Substitutions in a minibinder against a YopX domain protein

A cysteine, set between a proline and an aspartate in a surface loop, marks the binding site on the target, a YopX protein domain-containing protein from Bacillota. The binder has 66 residues and meets this site with its first and third helices. All structures and outcomes here are computed predictions, untested at the bench.

Target sequence: MSLVEHTYRVFKSTWGIYIKIIAEHTSISNYNEQDGIIEVCEGLKLVFANKQIVGEDTIIDEDVIYLIEGLKKVSGQILSNSKYEKNTIIVIHSINIAPCDFQEEGLVAAMIEWASIAFGFEVPPIDVAFNKETNKYEFLY

Starting binder: RREFFNELFRELRREGDEEAFRELFQYIYRLYVNAPDDDKEFFFHLLPQLYHMFQRYYFPRLFRNQ

Predicted complex (target, then binder):
């Protein structure tokens, strides 16, 4: 039971992406009967330890799908490296963003990197480029 | 400057209303129009971020409260 903090940052323009995730993982059995548990895939769940507070530098409910997408991309590596195997829940304690330096798609990359550190598996660096025509970051998985 | 706009966005998220949103949008738009080319990307990014913030914070609340 130990918190893992990871900060994802990309700056390839006059604006960038800054996302900090503080989370841990444990057995699903420890979270029986709690509200707000999200199914990522068989044997892997996600929950927020705290309510998201309106007005703080955090994500909103609509952004959560990007976290799920990230976890799905590496769910096999997570479950292979979890001592709880197919009984794993990720407990997010905080996600902090910078309002002027944020793009939702960065949450996919941030969550993947967090998981790689937390579960001790390697992933290739996630390629990211800034598209000047769209004024957007583009991620290649 | 980045920190200045971060603080303005935080204040709007905390205690903003429709008028404050509109005023900040107009302010940033004027900065965008008058900015040197090197700065236009930053201000151009702030406009949609402000708009999406308003929709995400105000539209769901207004809809649910009706």
């Amino acid at each position: 039971m130990s918190l893992v903090e990871h900060t994802y940052r990309v700056f390839k323009s006059t604006w960038g992406i800054y996302i900090k995730i503080i989370a841990e993982h444990t057995s699903i059995s420890n979270y029986n009967e709690q509200d707000g548990i999200i199914e990522v895939c068989e044997g892997l769940k996600l929950v927020f330890a705290n309510k998201q507070i309106v007005g703080e530098d955090t994500i909103i409910d609509e952004d959560v799908i990007y976290l799920i997408e990230g976890l799905k991309k590496v769910s096999g590596q997570i479950l292979s490296n979890s001592k709880y195997e197919k009984n794993t829940i990720i407990v997010i304690h905080s996600i902090n963003i910078a309002p002027c330096d944020f793009q939702e798609e960065g949450l996919v990359a941030a969550m993947i990197e967090w998981a790689s550190i937390a579960f001790g598996f390697e992933v290739p660096p996630i390629d990211v480029a800034f598209n000047k025509e769209t004024n957007k970051y583009e991620f290649l998985y | 400057r980045r920190e200045f706009f971060n603080e303005l966005f935080r204040e709007l998220r905390r205690e903003g209303d429709e008028e404050a949103f509109r005023e900040l949008f107009q302010y940033i738009y004027r900065l965008y129009v008058n900015a040197p080319d090197d700065d236009k990307e930053f201000f151009f990014h702030l406009l949609p971020q402000l708009y999406h913030m308003f929709q995400r914070y105000y539209f769901p609340r207004l809809f649910r409260n009706q």

At the outset, binder helix 1 lies along target Pro99 and Cys100, while helix 3 runs from target Thr14 and Trp15 past Cys100 to Ile60 and Glu104. Every substitution is in the binder. Each variant is built on and compared with the incumbent, the leading design at that point, and replaces it only if predicted to improve on it.

L46M is expected to reduce affinity. Leu46, in helix 3, rests against target Cys100, and with methionine the binder cannot be placed reliably. A branched leucine may fit here better than a longer, more flexible chain.

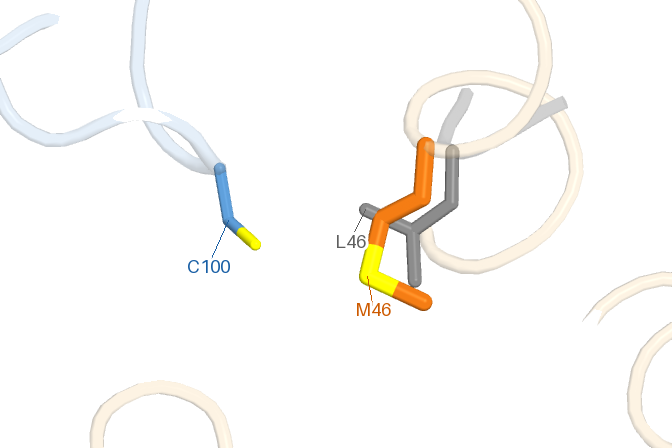
L46M beside target Cys100, with the old side chain gray, the new one orange and the target blue. Here and below, any dashes link polar atoms that lie close in one sampled model; the text follows the consensus of the predictions, so the two can differ.

N6Y/F9N/Q49S lowers predicted affinity. In helix 1, Asn6 and Phe9 cover target Pro99 and Cys100, with Asn6 hydrogen-bonding to the Cys100 backbone. Gln49 in helix 3 bonds to the backbone of target Phe102. The variant has no dependable binding mode, and lost hydrogen bonds, lost nonpolar cover or both could be responsible.

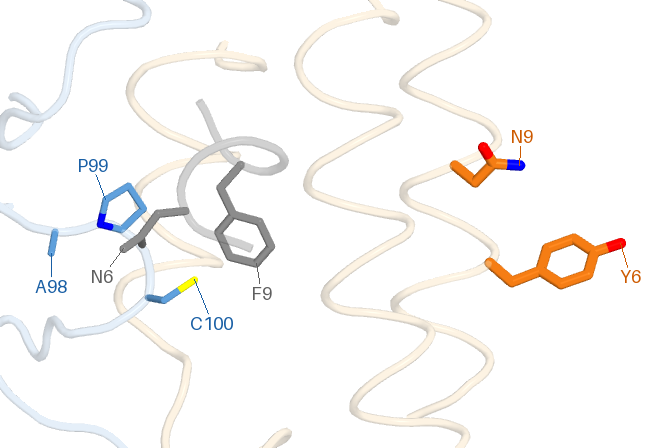
N6Y and F9N laid onto the incumbent's pose, near target Ala98, Pro99 and Cys100.

With F44P, expected affinity is about unchanged, so the starting design stays. Phe44 in helix 3 leans on target Asn135. Proline removes the aromatic ring and usually strains a helix, but the variant's placement is too uncertain to explain the neutral result.

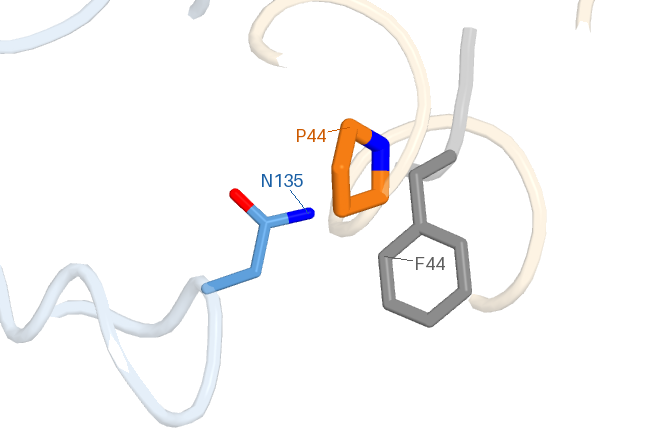
F44P laid onto the incumbent's pose, beside target Asn135.

R10L is expected to enhance affinity and becomes the incumbent. Arg10 in helix 1 contacts target Asp57 and Pro99, forming a salt bridge with the aspartate. Leucine keeps both neighbors without the bridge, which suggests that a nonpolar side chain beside the proline ring is worth more than the charge pair. Elsewhere, binder His45 gains a hydrogen bond to target Asn135 and binder Gln49 to the Pro99 backbone, while other links, including the bridge from binder Glu41 to target Lys132, disappear.

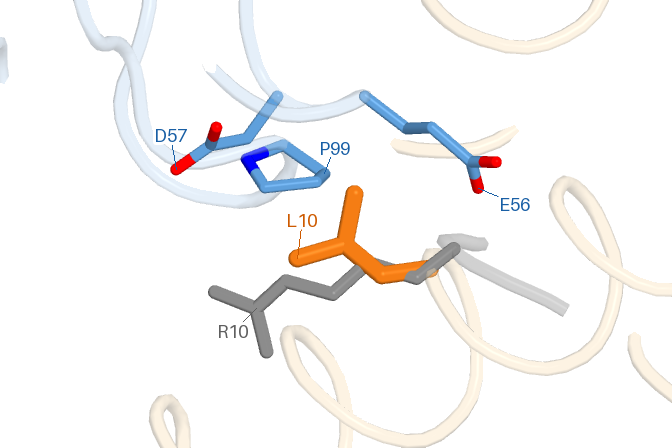
R10L with target Glu56, Asp57 and Pro99.

Predicted affinity falls with H45S/P48I/F63K, all in helix 3. Serine keeps the contact of His45 with target Trp15 but hydrogen-bonds to target Thr14 instead of Asn135. Position 48 only grazes Asn135 either way, and Lys63 gives up the faint contact of Phe63 with target Glu62 and Glu104. Binder Leu50 also leaves target Pro99 and Cys100. This variant alone cannot apportion the loss.

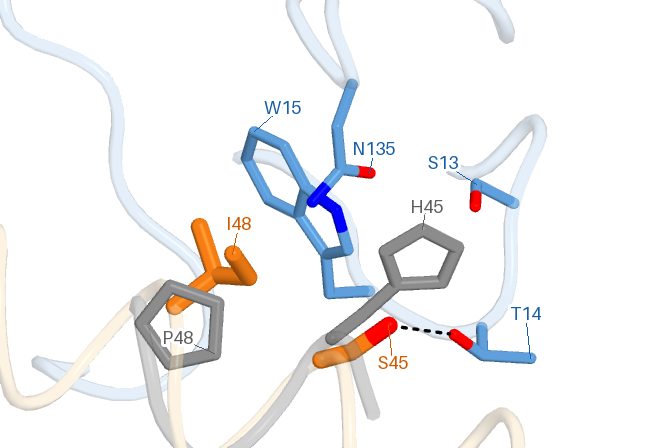
H45S and P48I among target Ser13, Thr14, Trp15 and Asn135.

F63K alone is expected to reduce affinity sharply. Phe63 merely brushes target Glu62 and Glu104, and lysine might seem a good partner for these acids, yet no credible complex emerges. Such light contacts do not explain so large a loss.

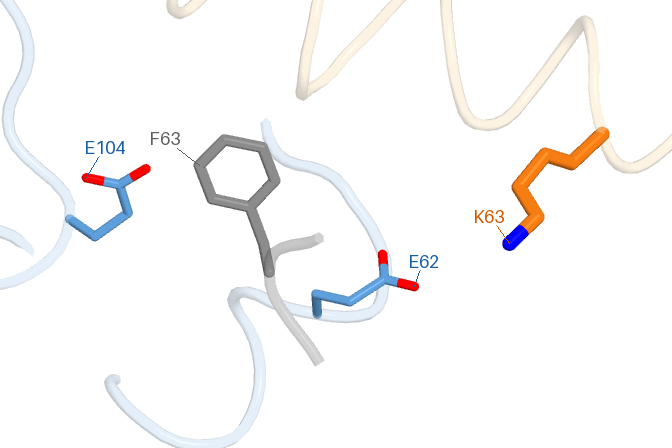
F63K laid onto the incumbent's pose, near target Glu62 and Glu104.

F59I reduces modelled affinity. Neither side chain at this helix 3 position holds a lasting target contact, but the binder shifts: its Phe9 gains contact with target Cys100, while its Asn6 leaves target Pro99 and its Arg2 leaves target Phe11. The effect is presumably indirect.

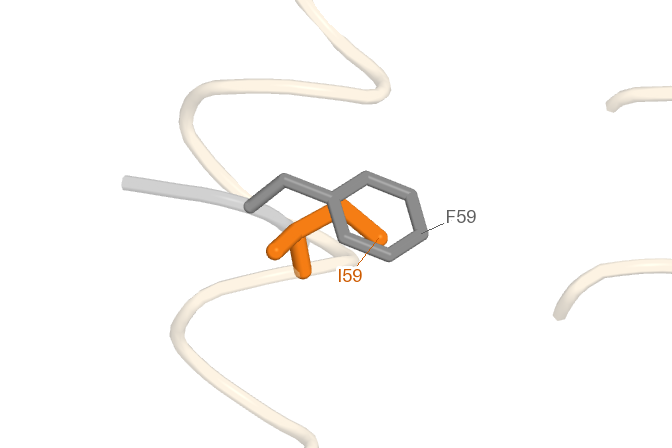
F59I, with the old binder laid onto the new pose and no target residue close enough to draw.

A large drop in affinity is predicted for F42V. In the incumbent, Phe42 of helix 3 only skims target Thr14, and with valine the binding mode is unresolved. Valine is smaller and less comfortable in a helix, which may matter, but the contact itself explains little.

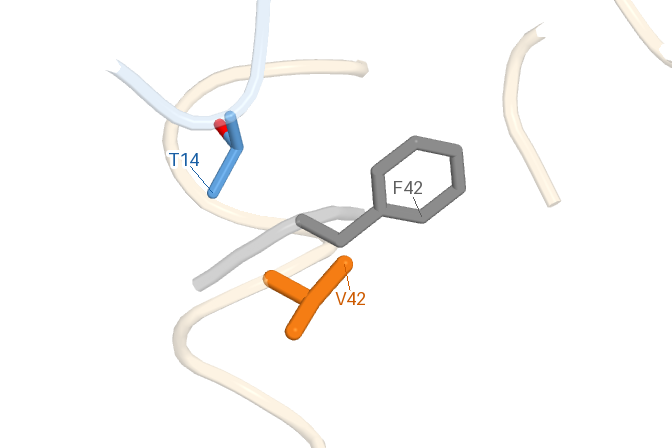
F42V next to target Thr14.

R13L/P60R/R64E leaves expected affinity much the same and is not kept. In helix 1, Leu13 loses the hydrogen bond from Arg13 to the backbone of target Glu56 and sits loosely by Gly55 and Pro99. In helix 3, Arg60 gains salt bridges to target Asp61 and Glu62, while position 64 trades its bridge to Glu62 for contact with target Val54. Gains and losses may cancel.

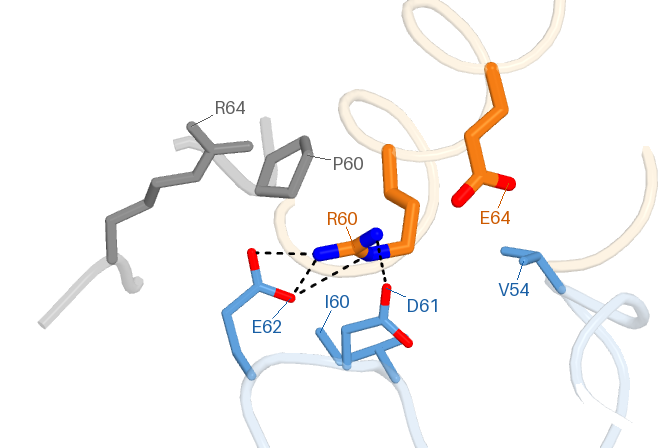
P60R and R64E with target Val54, Ile60, Asp61 and Glu62, the old binder laid onto the new pose.

V33Q makes no appreciable difference to predicted affinity. The position lies in helix 2, and neither valine nor glutamine engages the target consistently.

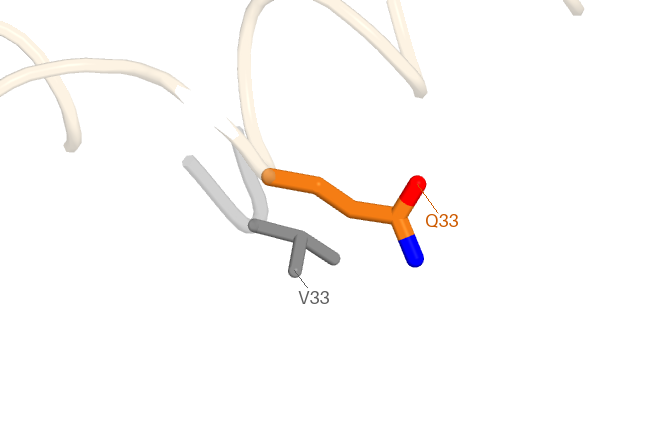
V33Q, with no target residue near enough to show.

L10Y/R13Y/R14Q is expected to reduce affinity greatly. These helix 1 substitutions replace the leucine against target Asp57 and Pro99, the arginine bonded to the backbone of target Glu56, and an arginine with no stable partner. No trustworthy placement results. The tyrosines may crowd the surface around Pro99, though neither is tested alone.

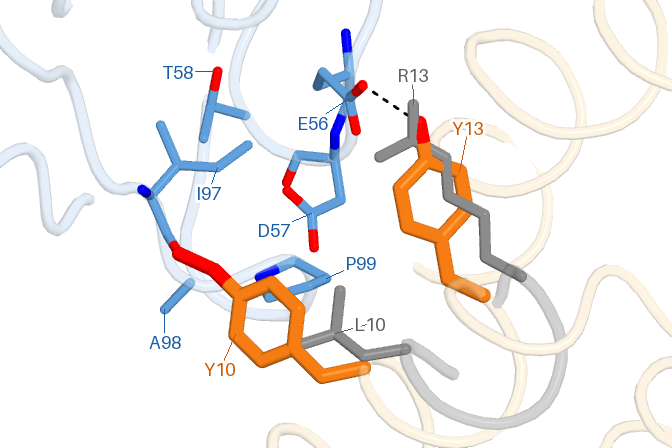
L10Y and R13Y near target Glu56 to Thr58 and Ile97 to Pro99.

R13I/H45S/F59I is expected to enhance affinity, and all three substitutions join R10L in the incumbent. Ile13 exchanges the backbone bond to target Glu56 for nonpolar contact with Pro99. Ser45 gives up the histidine's contacts with target Trp15 and Asn135 and just reaches Thr14, while Ile59 stays off the target. Binder Phe9 and His52 gain contact with target Cys100 and Phe102, respectively. Better cover of Pro99 is a plausible cause, especially as F59I alone is unfavorable, but R13I is never isolated.

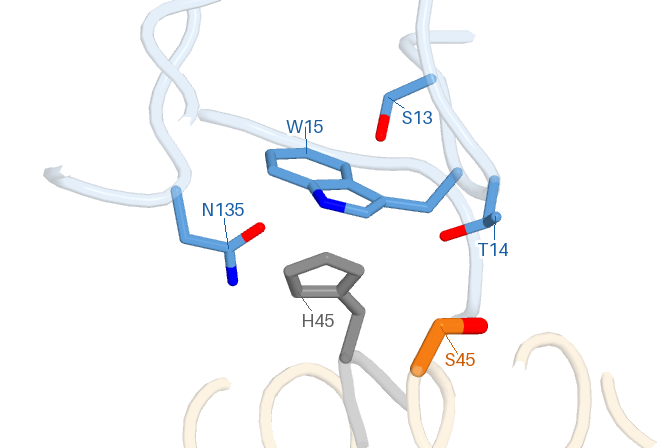
H45S with target Ser13, Thr14, Trp15 and Asn135.

For F4Y/L10K/M53T, the prediction is reduced affinity. Position 4 in helix 1 has no regular target partner before or after. Lys10 keeps the leucine's contact with target Pro99 and adds Asp57, but returns a charge to the place where arginine does worse than leucine. In helix 3, Met53 lies against target Pro99 and Phe102, whereas the shorter threonine scarcely reaches Pro99. Either of these changes could weaken the nonpolar patch.

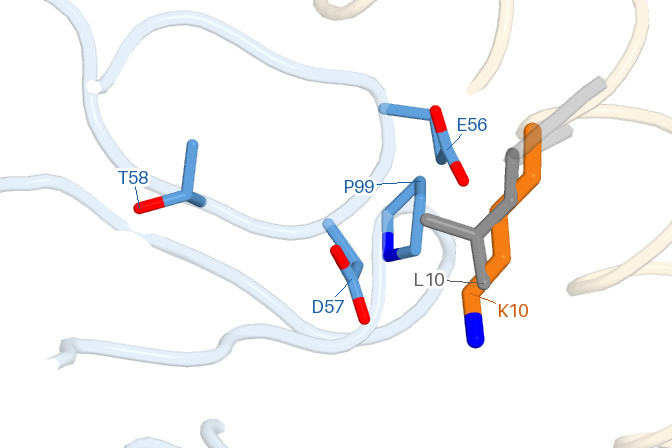
L10K beside target Glu56, Asp57, Thr58 and Pro99.

F42V/P48I/F63K enhances predicted affinity and is carried forward. Val42 settles against target Thr14, which Phe42 no longer touches steadily in this background. Position 48 remains at the fringe of target Asn135, and position 63 has no persistent contact with either side chain. Binder Ser45 gains a hydrogen bond to Thr14 and contact with target Trp15. F42V and F63K are each strongly unfavorable alone on the earlier incumbent, so context matters. Perhaps small residues at both 42 and 45 let helix 3 sit closer to the target loop.

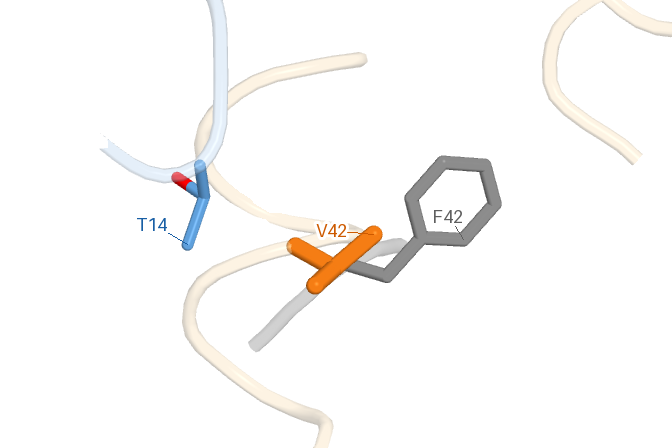
F42V against target Thr14.

Expected affinity holds about level with D37G, and the incumbent stands. Neither aspartate nor glycine at this early helix 3 position has a sustained target contact.

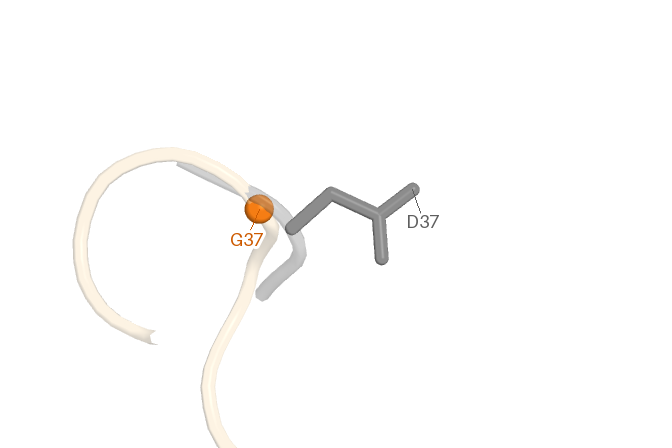
D37G, with no target residue within drawing range.

F9I/S45H/Q49I is expected to reduce affinity substantially. Ile9 keeps target Pro99 but loses the phenylalanine's reach to Cys100. His45 stays on target Trp15 without the serine's bond to Thr14. Ile49 preserves the contacts with Trp15 and Cys100 but cannot make the glutamine's bond to the backbone of target Phe102, and binder Ile13 slips off Pro99. Nonpolar contact apparently does not replace these hydrogen bonds, although the smaller residue at 9 may share the blame.

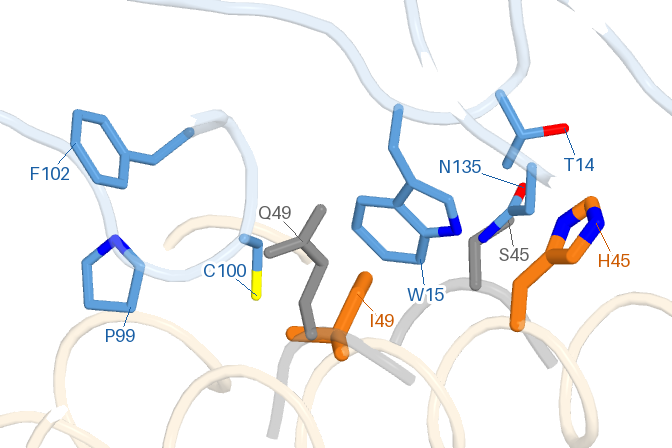
Q49I and S45H among target Thr14, Trp15, Pro99, Cys100, Phe102 and Asn135.

R30F is roughly neutral for modelled affinity and is not adopted. Swapping a charge for an aromatic ring at this helix 2 position neither makes nor breaks a lasting target contact.

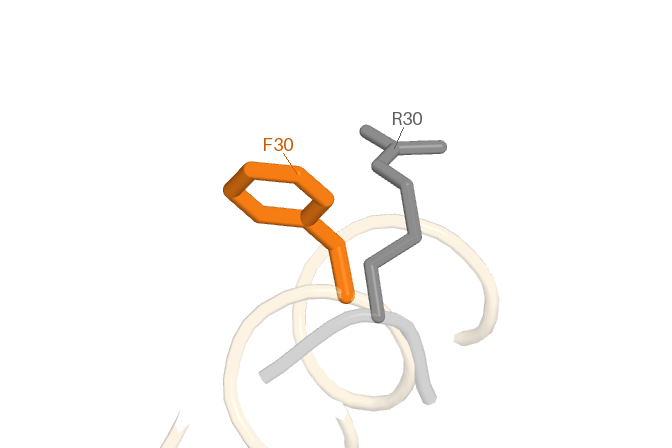
R30F, with no target residue close enough to appear.

With I13E/R14M/E41V, predicted affinity drops steeply. In the incumbent, Ile13 covers target Pro99, Arg14 now hydrogen-bonds to the backbone of target Gly55, and Glu41 in helix 3 touches target Thr14. The variant cannot be positioned with confidence. A carboxylate probably suits the proline ring poorly, and methionine cannot supply the arginine's bond, but the effects are not separated.

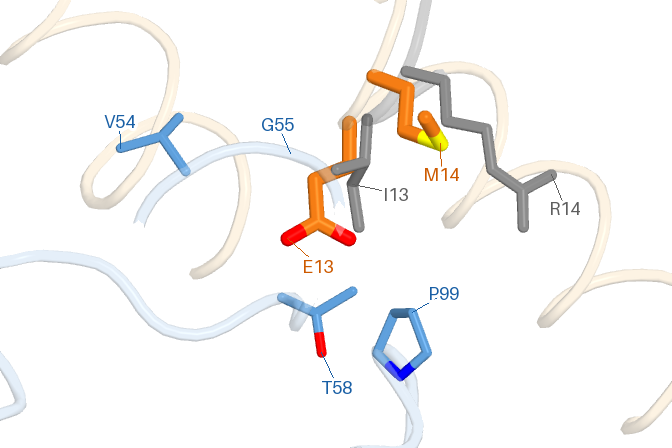
I13E and R14M near target Val54, Gly55, Thr58 and Pro99.

R2W/R14N/S45T is expected to reduce affinity markedly. Arg2 in helix 1 lies against target Phe11, bonds to the Thr14 backbone and pairs with Asp101; tryptophan exchanges all this for contact with target Cys100. Binder Asn14 and Thr45 retain the hydrogen bonds of their predecessors, making R2W the likeliest cause, though unproven. Binder Gln49 and Met53 also lose their hold on target Phe102.

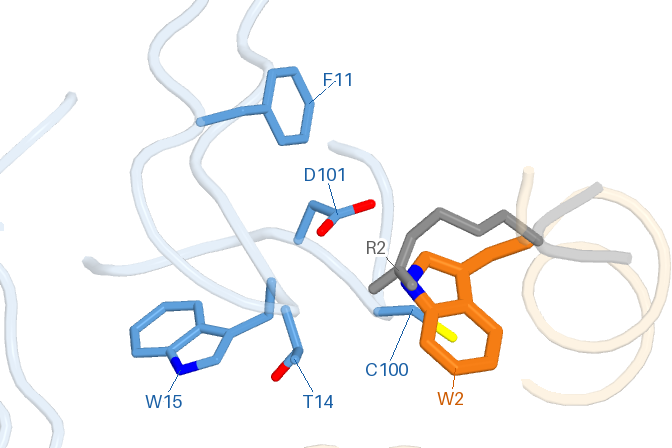
R2W with target Phe11, Thr14, Trp15, Cys100 and Asp101.

The best design overall carries R10L/R13I/F42V/H45S/P48I/F59I/F63K, and its predicted affinity is far above that of the start.

Final binder: RREFFNELFLELIREGDEEAFRELFQYIYRLYVNAPDDDKEVFFSLLIQLYHMFQRYYIPRLKRNQ

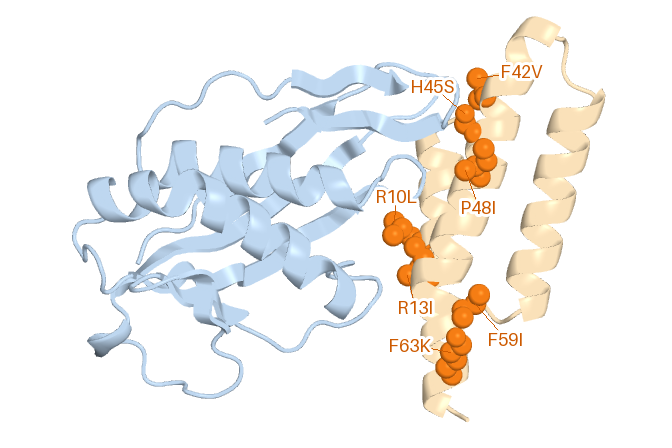
The whole final complex, with the target pale blue, the binder pale orange and side chains that differ from the start as orange spheres.

The predictions favor a binder that surrounds target Pro99 and Cys100 with nonpolar side chains: Phe9, Leu10 and Ile13 from helix 1, and Leu46 and Met53 from helix 3. Single substitutions support leucine at 10 and 46, while the other preferences are inferred from combined changes.

Around that patch, they favor polar side chains that reach the target backbone: binder Arg2 to Thr14, with a salt bridge to Asp101, binder Asn6 to Cys100, binder Arg14 to Gly55, and binder Gln49 to Phe102. The small binder residues Val42 and Ser45 suit the target's Thr14 and Trp15 loop, at least alongside the other retained substitutions. Binder His52, Arg56 and Tyr57 extend the interface toward target Phe102, Ile60 and the acids Asp63 and Glu104, though they are never varied.

The predictions weigh against charges or bulky aromatics at binder positions 10 and 13, and against trading Arg2 or Gln49 for hydrophobic residues. The helix 2 substitutions and the added salt bridges from position 60 bring no expected gain. Positions with little target contact, such as 42, 59 and 63, are not safe to change by default, since a substitution that is unfavorable alone can belong to a favorable combination.